# Minibinder variants against the bacterial protease La

Exposed β-strands pose a mixed chemical problem: a binder has to cover their hydrophobic side chains without leaving backbone amides buried and unpaired. At this site on the bacterial DNA-binding ATP-dependent protease La (Lon), such strands lay beside a partly hydrophobic helix and loops bearing charged residues.

Target sequence: MNPERSERIEIPVLPLRDVVVYPHMVIPLFVGREKSIRCLEAAMDHDKKIMLVAQKEASTDEPGVNDLFTVGTVASILQMLKLPDGTVKVLVEGLQRARISALSDNGEHFSAKAEYLESPTIDEREQEVLVRTAISQFEGYIKLNKKIHQKC

Starting binder sequence: SKALKLKALAPLIKAYNKVSRQILKKYRKMKEDGDDENIFEKPKLKKIFDKHEKLQRLVRKMIKMIIKNEGDPKEVKKIMKEMKKIVNQ

Predicted structure:
Amino acid sequence: MNPERSERIEIPVLPLRDVVVYPHMVIPLFVGREKSIRCLEAAMDHDKKIMLVAQKEASTDEPGVNDLFTVGTVASILQMLKLPDGTVKVLVEGLQRARISALSDNGEHFSAKAEYLESPTIDEREQEVLVRTAISQFEGYIKLNKKIHQKC
Amino acid sequence: SKALKLKALAPLIKAYNKVSRQILKKYRKMKEDGDDENIFEKPKLKKIFDKHEKLQRLVRKMIKMIIKNEGDPKEVKKIMKEMKKIVNQ
Repeated sequence: MNPERSERIEIPVLPLRDVVVYPHMVIPLFVGREKSIRCLEAAMDHDKKIMLVAQKEASTDEPGVNDLFTVGTVASILQMLKLPDGTVKVLVEGLQRARISALSDNGEHFSAKAEYLESPTIDEREQEVLVRTAISQFEGYIKLNKKIHQKC
Repeated sequence: SKALKLKALAPLIKAYNKVSRQILKKYRKMKEDGDDENIFEKPKLKKIFDKHEKLQRLVRKMIKMIIKNEGDPKEVKKIMKEMKKIVNQ
């Protein structure tokens, strides 16, 4: 039996500029972009699940589907606070890594069909895997920024 | 070197994750106690959220130095000193 093929989900996607979220981490996020706020509201109206995906470039203000990495973390929204200035503080708990198979944008928010990834073992080895995953995701960001900023 | 920065990143991420787990513990304690106040509005928790933000910035800084192959051992040592200062507050 191949557990990687056994479960697929459809889930709102929240692009992150440069925050790293792994399974079993709890992270406060500060969300100001309207599309991202609508993503959180859609999740709150359903099962409070959201997929966190890094942007290829942290500086992109309005990412499109091609501006996102395809591996991210499914998270649960634990608490949400809407501030008077329109920004949102949200506390999320990372649950499991997942890969996007189809990403769509309906103009209100991103949504994805995704497949859960098997985690390796837990403990200290899990933490080493998370560190290398974080570096790999950030390396993609730096390489794209170098090409766009051009050389000096 | 890159090896030095990679070795430093692990304890830095560990510290960041520890504060993350402390926030979760506080949230679960509030829920267990029937405390319906929003966790972000609790004055007693402002310091732990500030710690988390500061550690997140140090993690990002170290990763950026690793990717760009920048930062000498003095810069790595400064980051690790700052991490320990944050943790002990």

All structures and binding effects here were a model's predictions, presumably reasonable but never measured. The starting design, a minibinder of 89 residues, had no reliable placement on the target. Each mutant was made from the incumbent, the best design up to that point, and ranked against it. Mutations always refer to the binder.

1. For F40G, H52S and Q56M, predicted binding to the target was lower. The mutations removed an aromatic ring from the binder's loop and changed two polar residues in its second helix. Neither design could be placed with confidence, so no contact explained the decline. The starting design remained the incumbent.

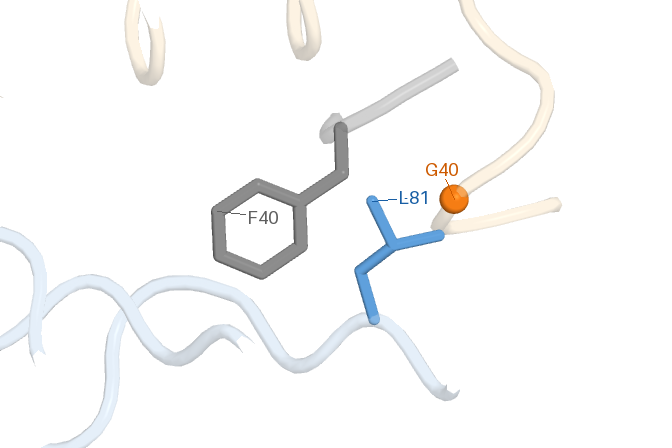
F40G near target L81, with the old binder laid onto the new pose, the old side chain in gray, the new one in orange and the target residue in blue. Here and below, any dashes link polar atoms that lie close in one sampled model; the text counts only contacts that most of the models share.

2. The short version for F40E, R60M and I67V: likely worse binding. The loop phenylalanine became an acid, while helix 2 lost a positive charge and a little hydrophobic bulk. Again there was no dependable pose from which to read a cause, and the mutant was dropped.

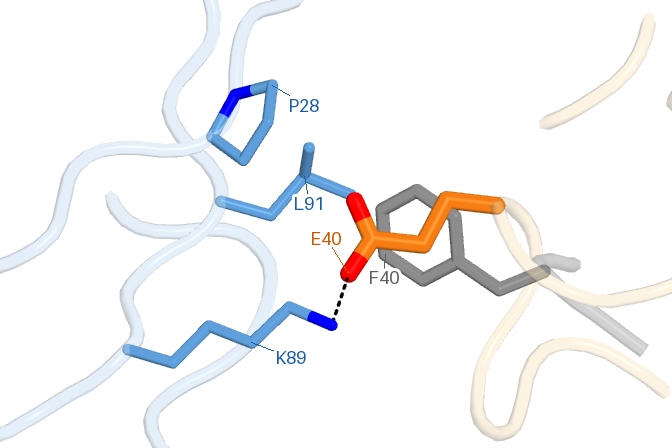
F40E with target P28, K89 and L91, the old binder laid onto the new pose.

3. The K14M, R60L and I67V mutant was predicted to bind the target about equally well. Exchanging two basic residues for hydrophobic ones and trimming an isoleucine left the binder's placement unresolved. None of these mutations was carried forward.

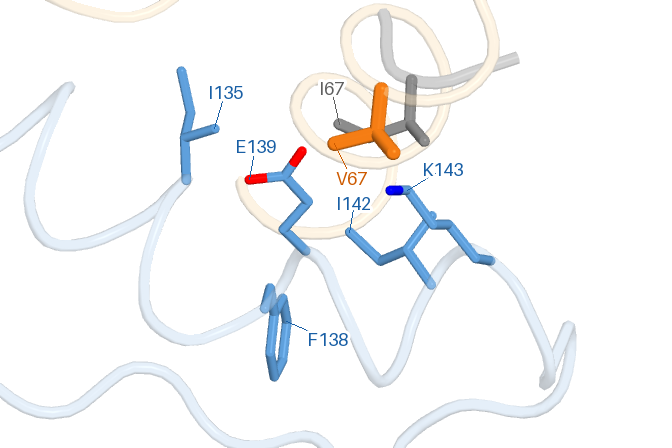
I67V with target I135, F138, E139, I142 and K143.

4. For N38F, R60Y and I63F, predicted binding was higher, and a well-defined pose emerged. In the binder's loop, F38 lay against target Q79, M80 and L81. In helix 2, Y60 met target D18, and F63 rested on target F138 and I142. The rings may have supplied packing surface at separate parts of the site, though their contributions could not be told apart. This mutant became the incumbent.

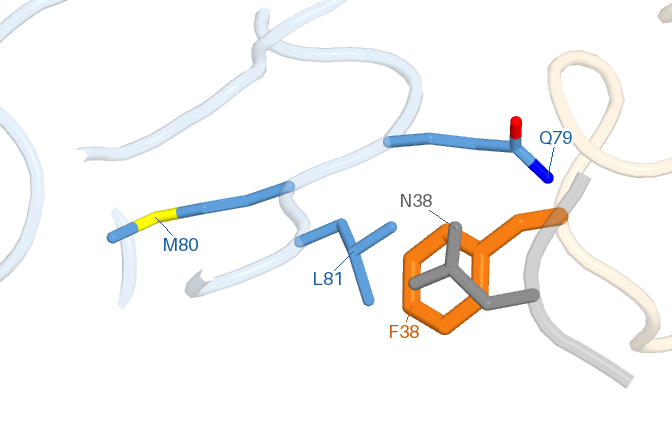
N38F with target Q79, M80 and L81.

5. The short version for S20M, L24H and Y60I: much worse predicted binding. Binder S20 had hydrogen-bonded to the backbone of target V26, L24 had contacted target V26 and E93, and Y60 had met target D18. The mutant had no settled pose. Methionine lacks serine's hydroxyl and histidine is more polar than leucine, so either could have spoiled the fit along the strand.

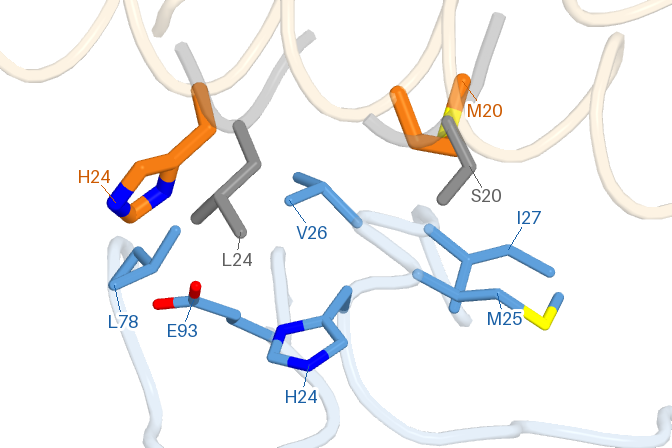
L24H and S20M with target H24, M25, V26, I27, L78 and E93.

6. The S20L, Y27H and F63T mutant was predicted to bind far worse, and its placement became uncertain. Leucine could not make the side-chain hydrogen bond from binder S20 to target V26. Binder Y27 had bonded to the backbone of target L78, perhaps beyond the reach of a histidine. Threonine also offered target F138 and I142 much less hydrophobic surface than phenylalanine had.

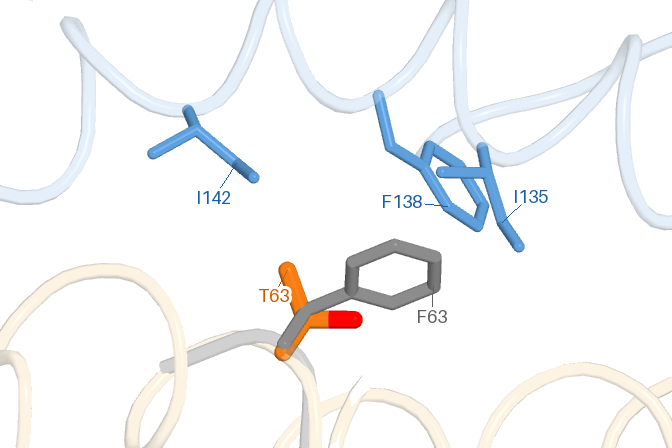
F63T with target I135, F138 and I142, the mutant laid onto the earlier design's pose.

7. For Y16E, S20L and R21E, predicted binding was lower. Binder Y16 had covered target M25, while R21 had only grazed target Q127. No clear pose remained. Plausible costs were an acid beside the target's methionine and, again, the loss of the serine bond to target V26.

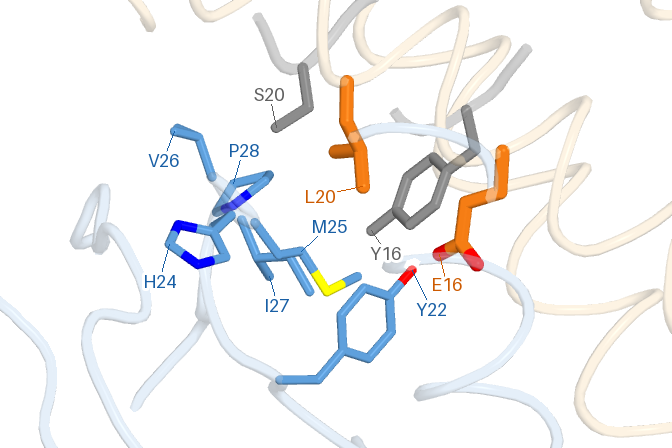
S20L and Y16E with target Y22, H24, M25, V26, I27 and P28.

8. The short version for L24F, Q56I and Y60K: worse predicted binding. Binder L24 had sat against target V26 and E93, Q56 had brushed target V19 and I27, and Y60 had leaned on target D18. Lysine might seem a natural partner for that aspartate, but the mutant gave no reliable pose to support such a pairing or explain the loss.

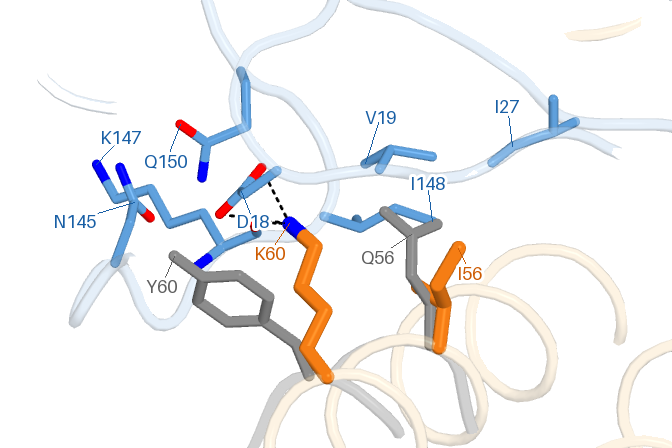
Y60K and Q56I with target D18, V19, I27, N145, K147, I148 and Q150.

9. The K14N, E37N and F38H mutant was computed to bind worse. Binder K14 had contacted target Q127, the backbone of E37 had bonded to target Q79, and F38 had covered target Q79 through L81. A backbone bond can survive a side-chain swap, so altered packing at binder 14 or 38 was a plausible cause, but the new placement was too uncertain to tell.

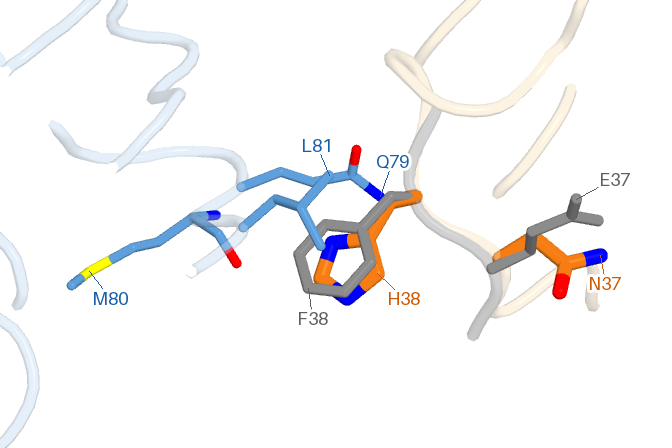
F38H and E37N with target Q79, M80 and L81.

10. For E37D, F38D and Y60V, predicted binding was far lower, with no trustworthy pose. The mutant gave up the rings that had touched target D18 and Q79 through L81, and shortened the acid whose backbone had bonded to target Q79. A carboxylate is costly to strip of water, which may have made aspartate a poor fit at binder 38.

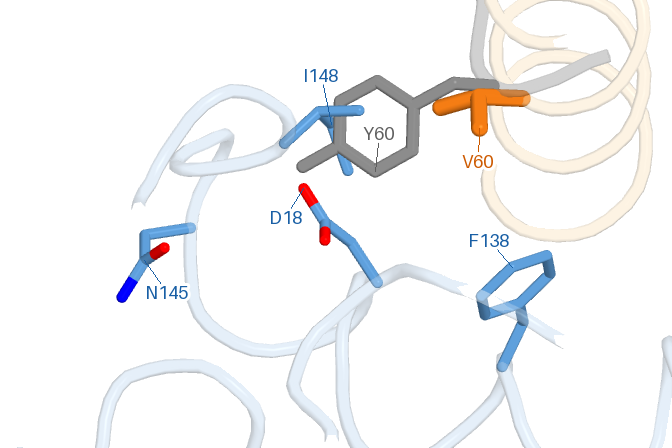
Y60V with target D18, F138, N145 and I148.

11. The short version for A10P, F38D and I39E: much worse predicted binding. Binder A10 had made only glancing contact with target V131, but proline could have distorted helix 1. The other mutations put two acids where the binder's loop had packed and hydrogen-bonded against target Q79. Either effect might explain why the binder no longer had a defined position.

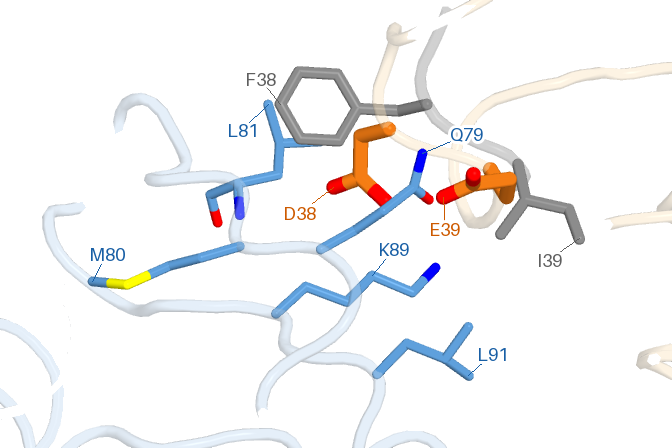
F38D and I39E with target Q79, M80, L81, K89 and L91, the mutant laid onto the earlier design's pose.

12. The A10I, F38V and Y60H mutant was expected to bind worse. It added bulk where alanine had skimmed target V131, and shrank the side chains that had met target Q79 through L81 and target D18. Without a firm pose, crowding could not be distinguished from lost packing.

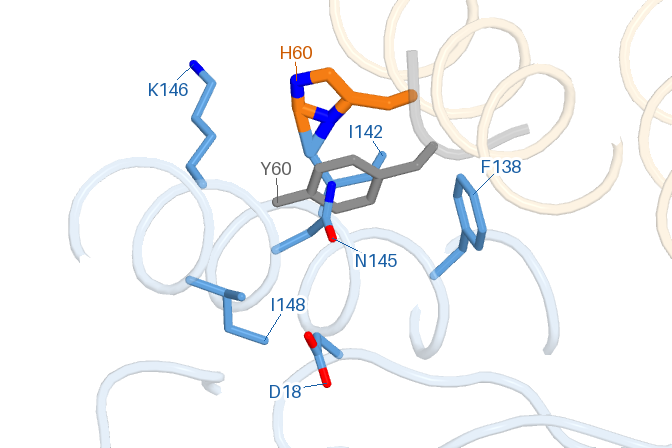
Y60H with target D18, F138, I142, N145, K146 and I148.

13. For M30Y, I39Q and F40Q, predicted binding was far lower. Binder M30 had lightly touched target Q79, and the backbone of I39 had bonded to it. Binder F40 had nestled among target P28, K89, V90 and L91. Glutamine was probably a poor substitute on that largely nonpolar patch, although the mutation was not tested alone and the new pose was unresolved.

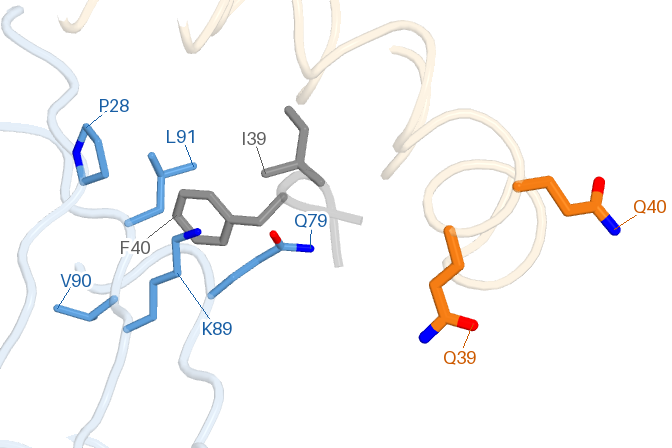
F40Q and I39Q with target P28, Q79, K89, V90 and L91, the mutant laid onto the earlier design's pose.

14. The short version for I39V, Y60V and F63V: likely no change in predicted binding. Binder V39 kept the backbone bond to target Q79 and touched target L91. V60 met target F138 and I148 instead of D18, and V63 kept target F138 while trading I142 for I135. Elsewhere, binder S20 and F38 gained packing, and R28 lost its salt bridge with target E93. Gains and losses apparently balanced, and mutant 4 stayed the incumbent.

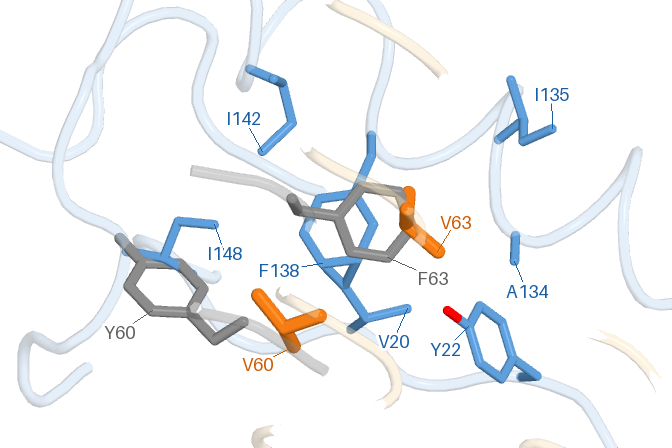
Y60V and F63V with target V20, Y22, A134, I135, F138, I142 and I148.

15. The K2R, Y16Q and F63I mutant was predicted to bind far better and became the incumbent. Binder position 2 made no lasting contact before or after, and Q16 lay on target M25 as tyrosine had. The restored I63 contacted target V20, I135 and F138, where phenylalanine had reached F138 and I142. Binder I13, I66 and I67 gained contacts with target Y22, I135 and F138 respectively, while L24 lost target E93. Removing two bulky rings may have let both helices seat more closely.

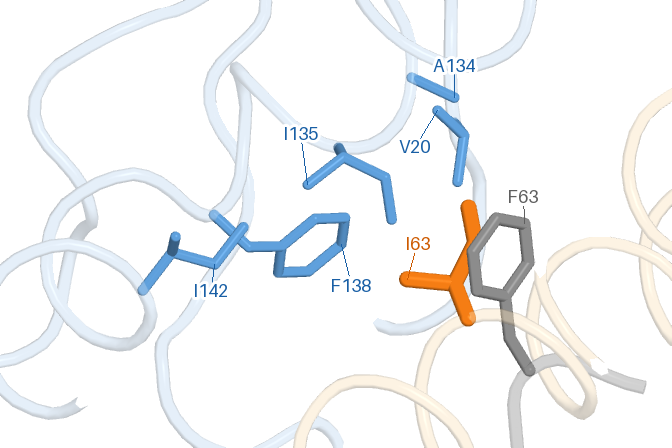
F63I with target V20, A134, I135, F138 and I142.

16. For L6M, Q16Y and F38S, predicted binding was far lower. Binder M6 engaged target V131 and I135 more fully than leucine had, and Y16 stayed on target M25. S38 hydrogen-bonded to target Q79 and kept L81 but lost M80. Binder Y60 gained target V20, whereas I13 lost target Y22, Q56 lost target I27, and E37 lost its backbone bond to target Q79. The returning tyrosine may have displaced helix 1, but the contacts singled out no cause.

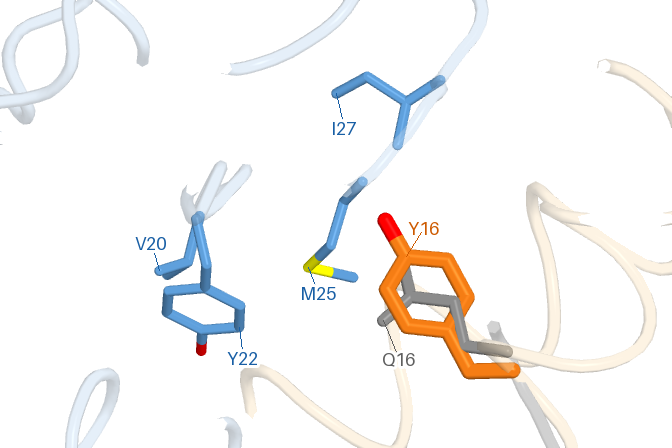
Q16Y with target V20, Y22, M25 and I27.

17. The short version for F38D, Y60V and I63M: much worse predicted binding. Of phenylalanine's partners, D38 retained only target L81. V60 moved from target D18 to F138, and M63 exchanged target I135 for A134. Helix 1 gained packing on target V26 and V131 but lost it on M25 and Q79, and binder E41 left target L81. Because valine at 60 had been tolerated in mutant 14, the aspartate or methionine seemed the likelier problem.

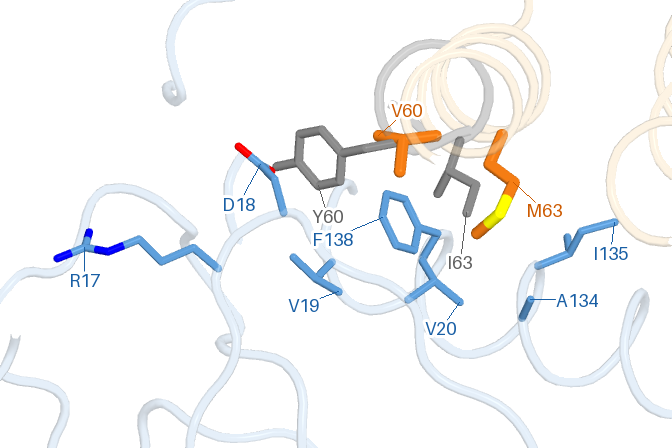
I63M and Y60V with target R17, D18, V19, V20, A134, I135 and F138.

18. The Q16I, N17F and F38N mutant was predicted to bind better and became the incumbent. Binder I16 stayed on target M25, and F17 packed against target Y22 and M25, which asparagine had scarcely reached. N38 kept target Q79 and L81 and hydrogen-bonded to the backbone of target M80. Target E124 gained a backbone hydrogen bond from binder K14 and a salt bridge with binder R21. Binder I23 picked up target P28, while E37 lost its bond to target Q79 and Q56 left target I27. Better hydrophobic cover and the new polar bonds plausibly outweighed those losses.

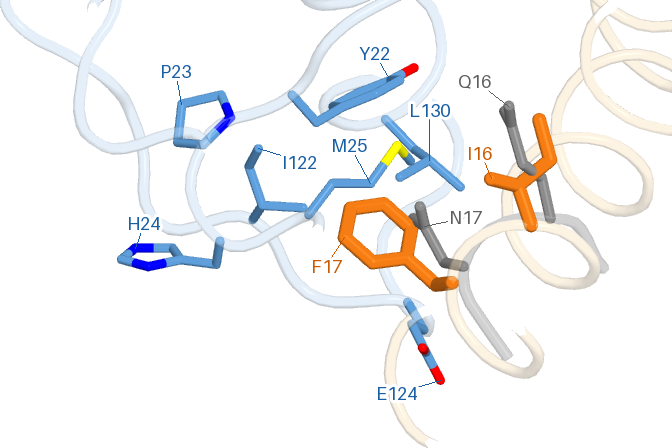
N17F and Q16I with target Y22, P23, H24, M25, I122, E124 and L130.

Mutant 18 was the best design overall, with a confidently modelled interface and far better predicted binding than the start. It differed from the start by K2R, Y16I, N17F and R60Y, since binder positions 38 and 63 had returned to their original residues.

Final binder sequence: SRALKLKALAPLIKAIFKVSRQILKKYRKMKEDGDDENIFEKPKLKKIFDKHEKLQRLVYKMIKMIIKNEGDPKEVKKIMKEMKKIVNQ

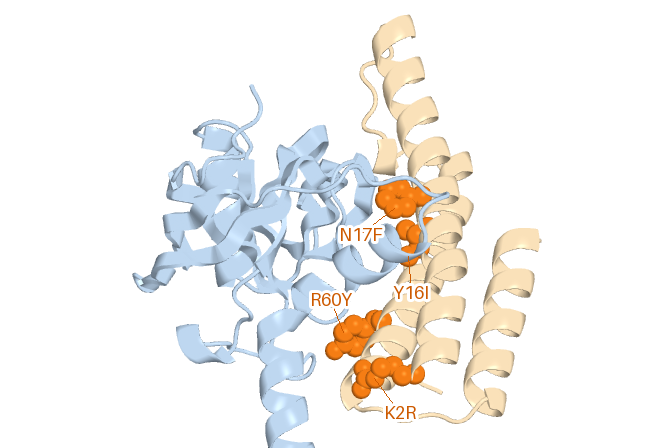
The whole final complex, with the target in pale blue, the binder in pale orange and the side chains that differ from the start as orange spheres.

In helix 1, the predictions favored aliphatic residues at binder 6, 9, 10 and 13 against the target helix, with I16 and F17 covering target M25 and Y22. Binder K14 and R21 engaged target E124. Along the strands, the favored pattern was hydrophobic I23 and L24 between the hydroxyl-bearing S20 and Y27, which bonded to the backbone of target V26 and L78.

In the binder's loop, they favored an aromatic F40 on the patch around target P28 and L91, a backbone bond from position 39 to target Q79, and asparagine or phenylalanine at 38. In helix 2, they favored polar H52 and Q56 for the backbone of target V26 and V20. Aliphatic V59, I63, I66 and I67 together covered target V20, A134, I135 and F138. Tyrosine suited binder position 60, although valine was tolerated in one combination.

The predictions disfavored bulky replacements for binder S20, aspartate at 38, polar residues at 39 or 63, loss of the F40 ring, and proline within helix 1. Each of these came with other mutations, so each remained an inference, best supported where it recurred, as at binder positions 20, 38 and 40.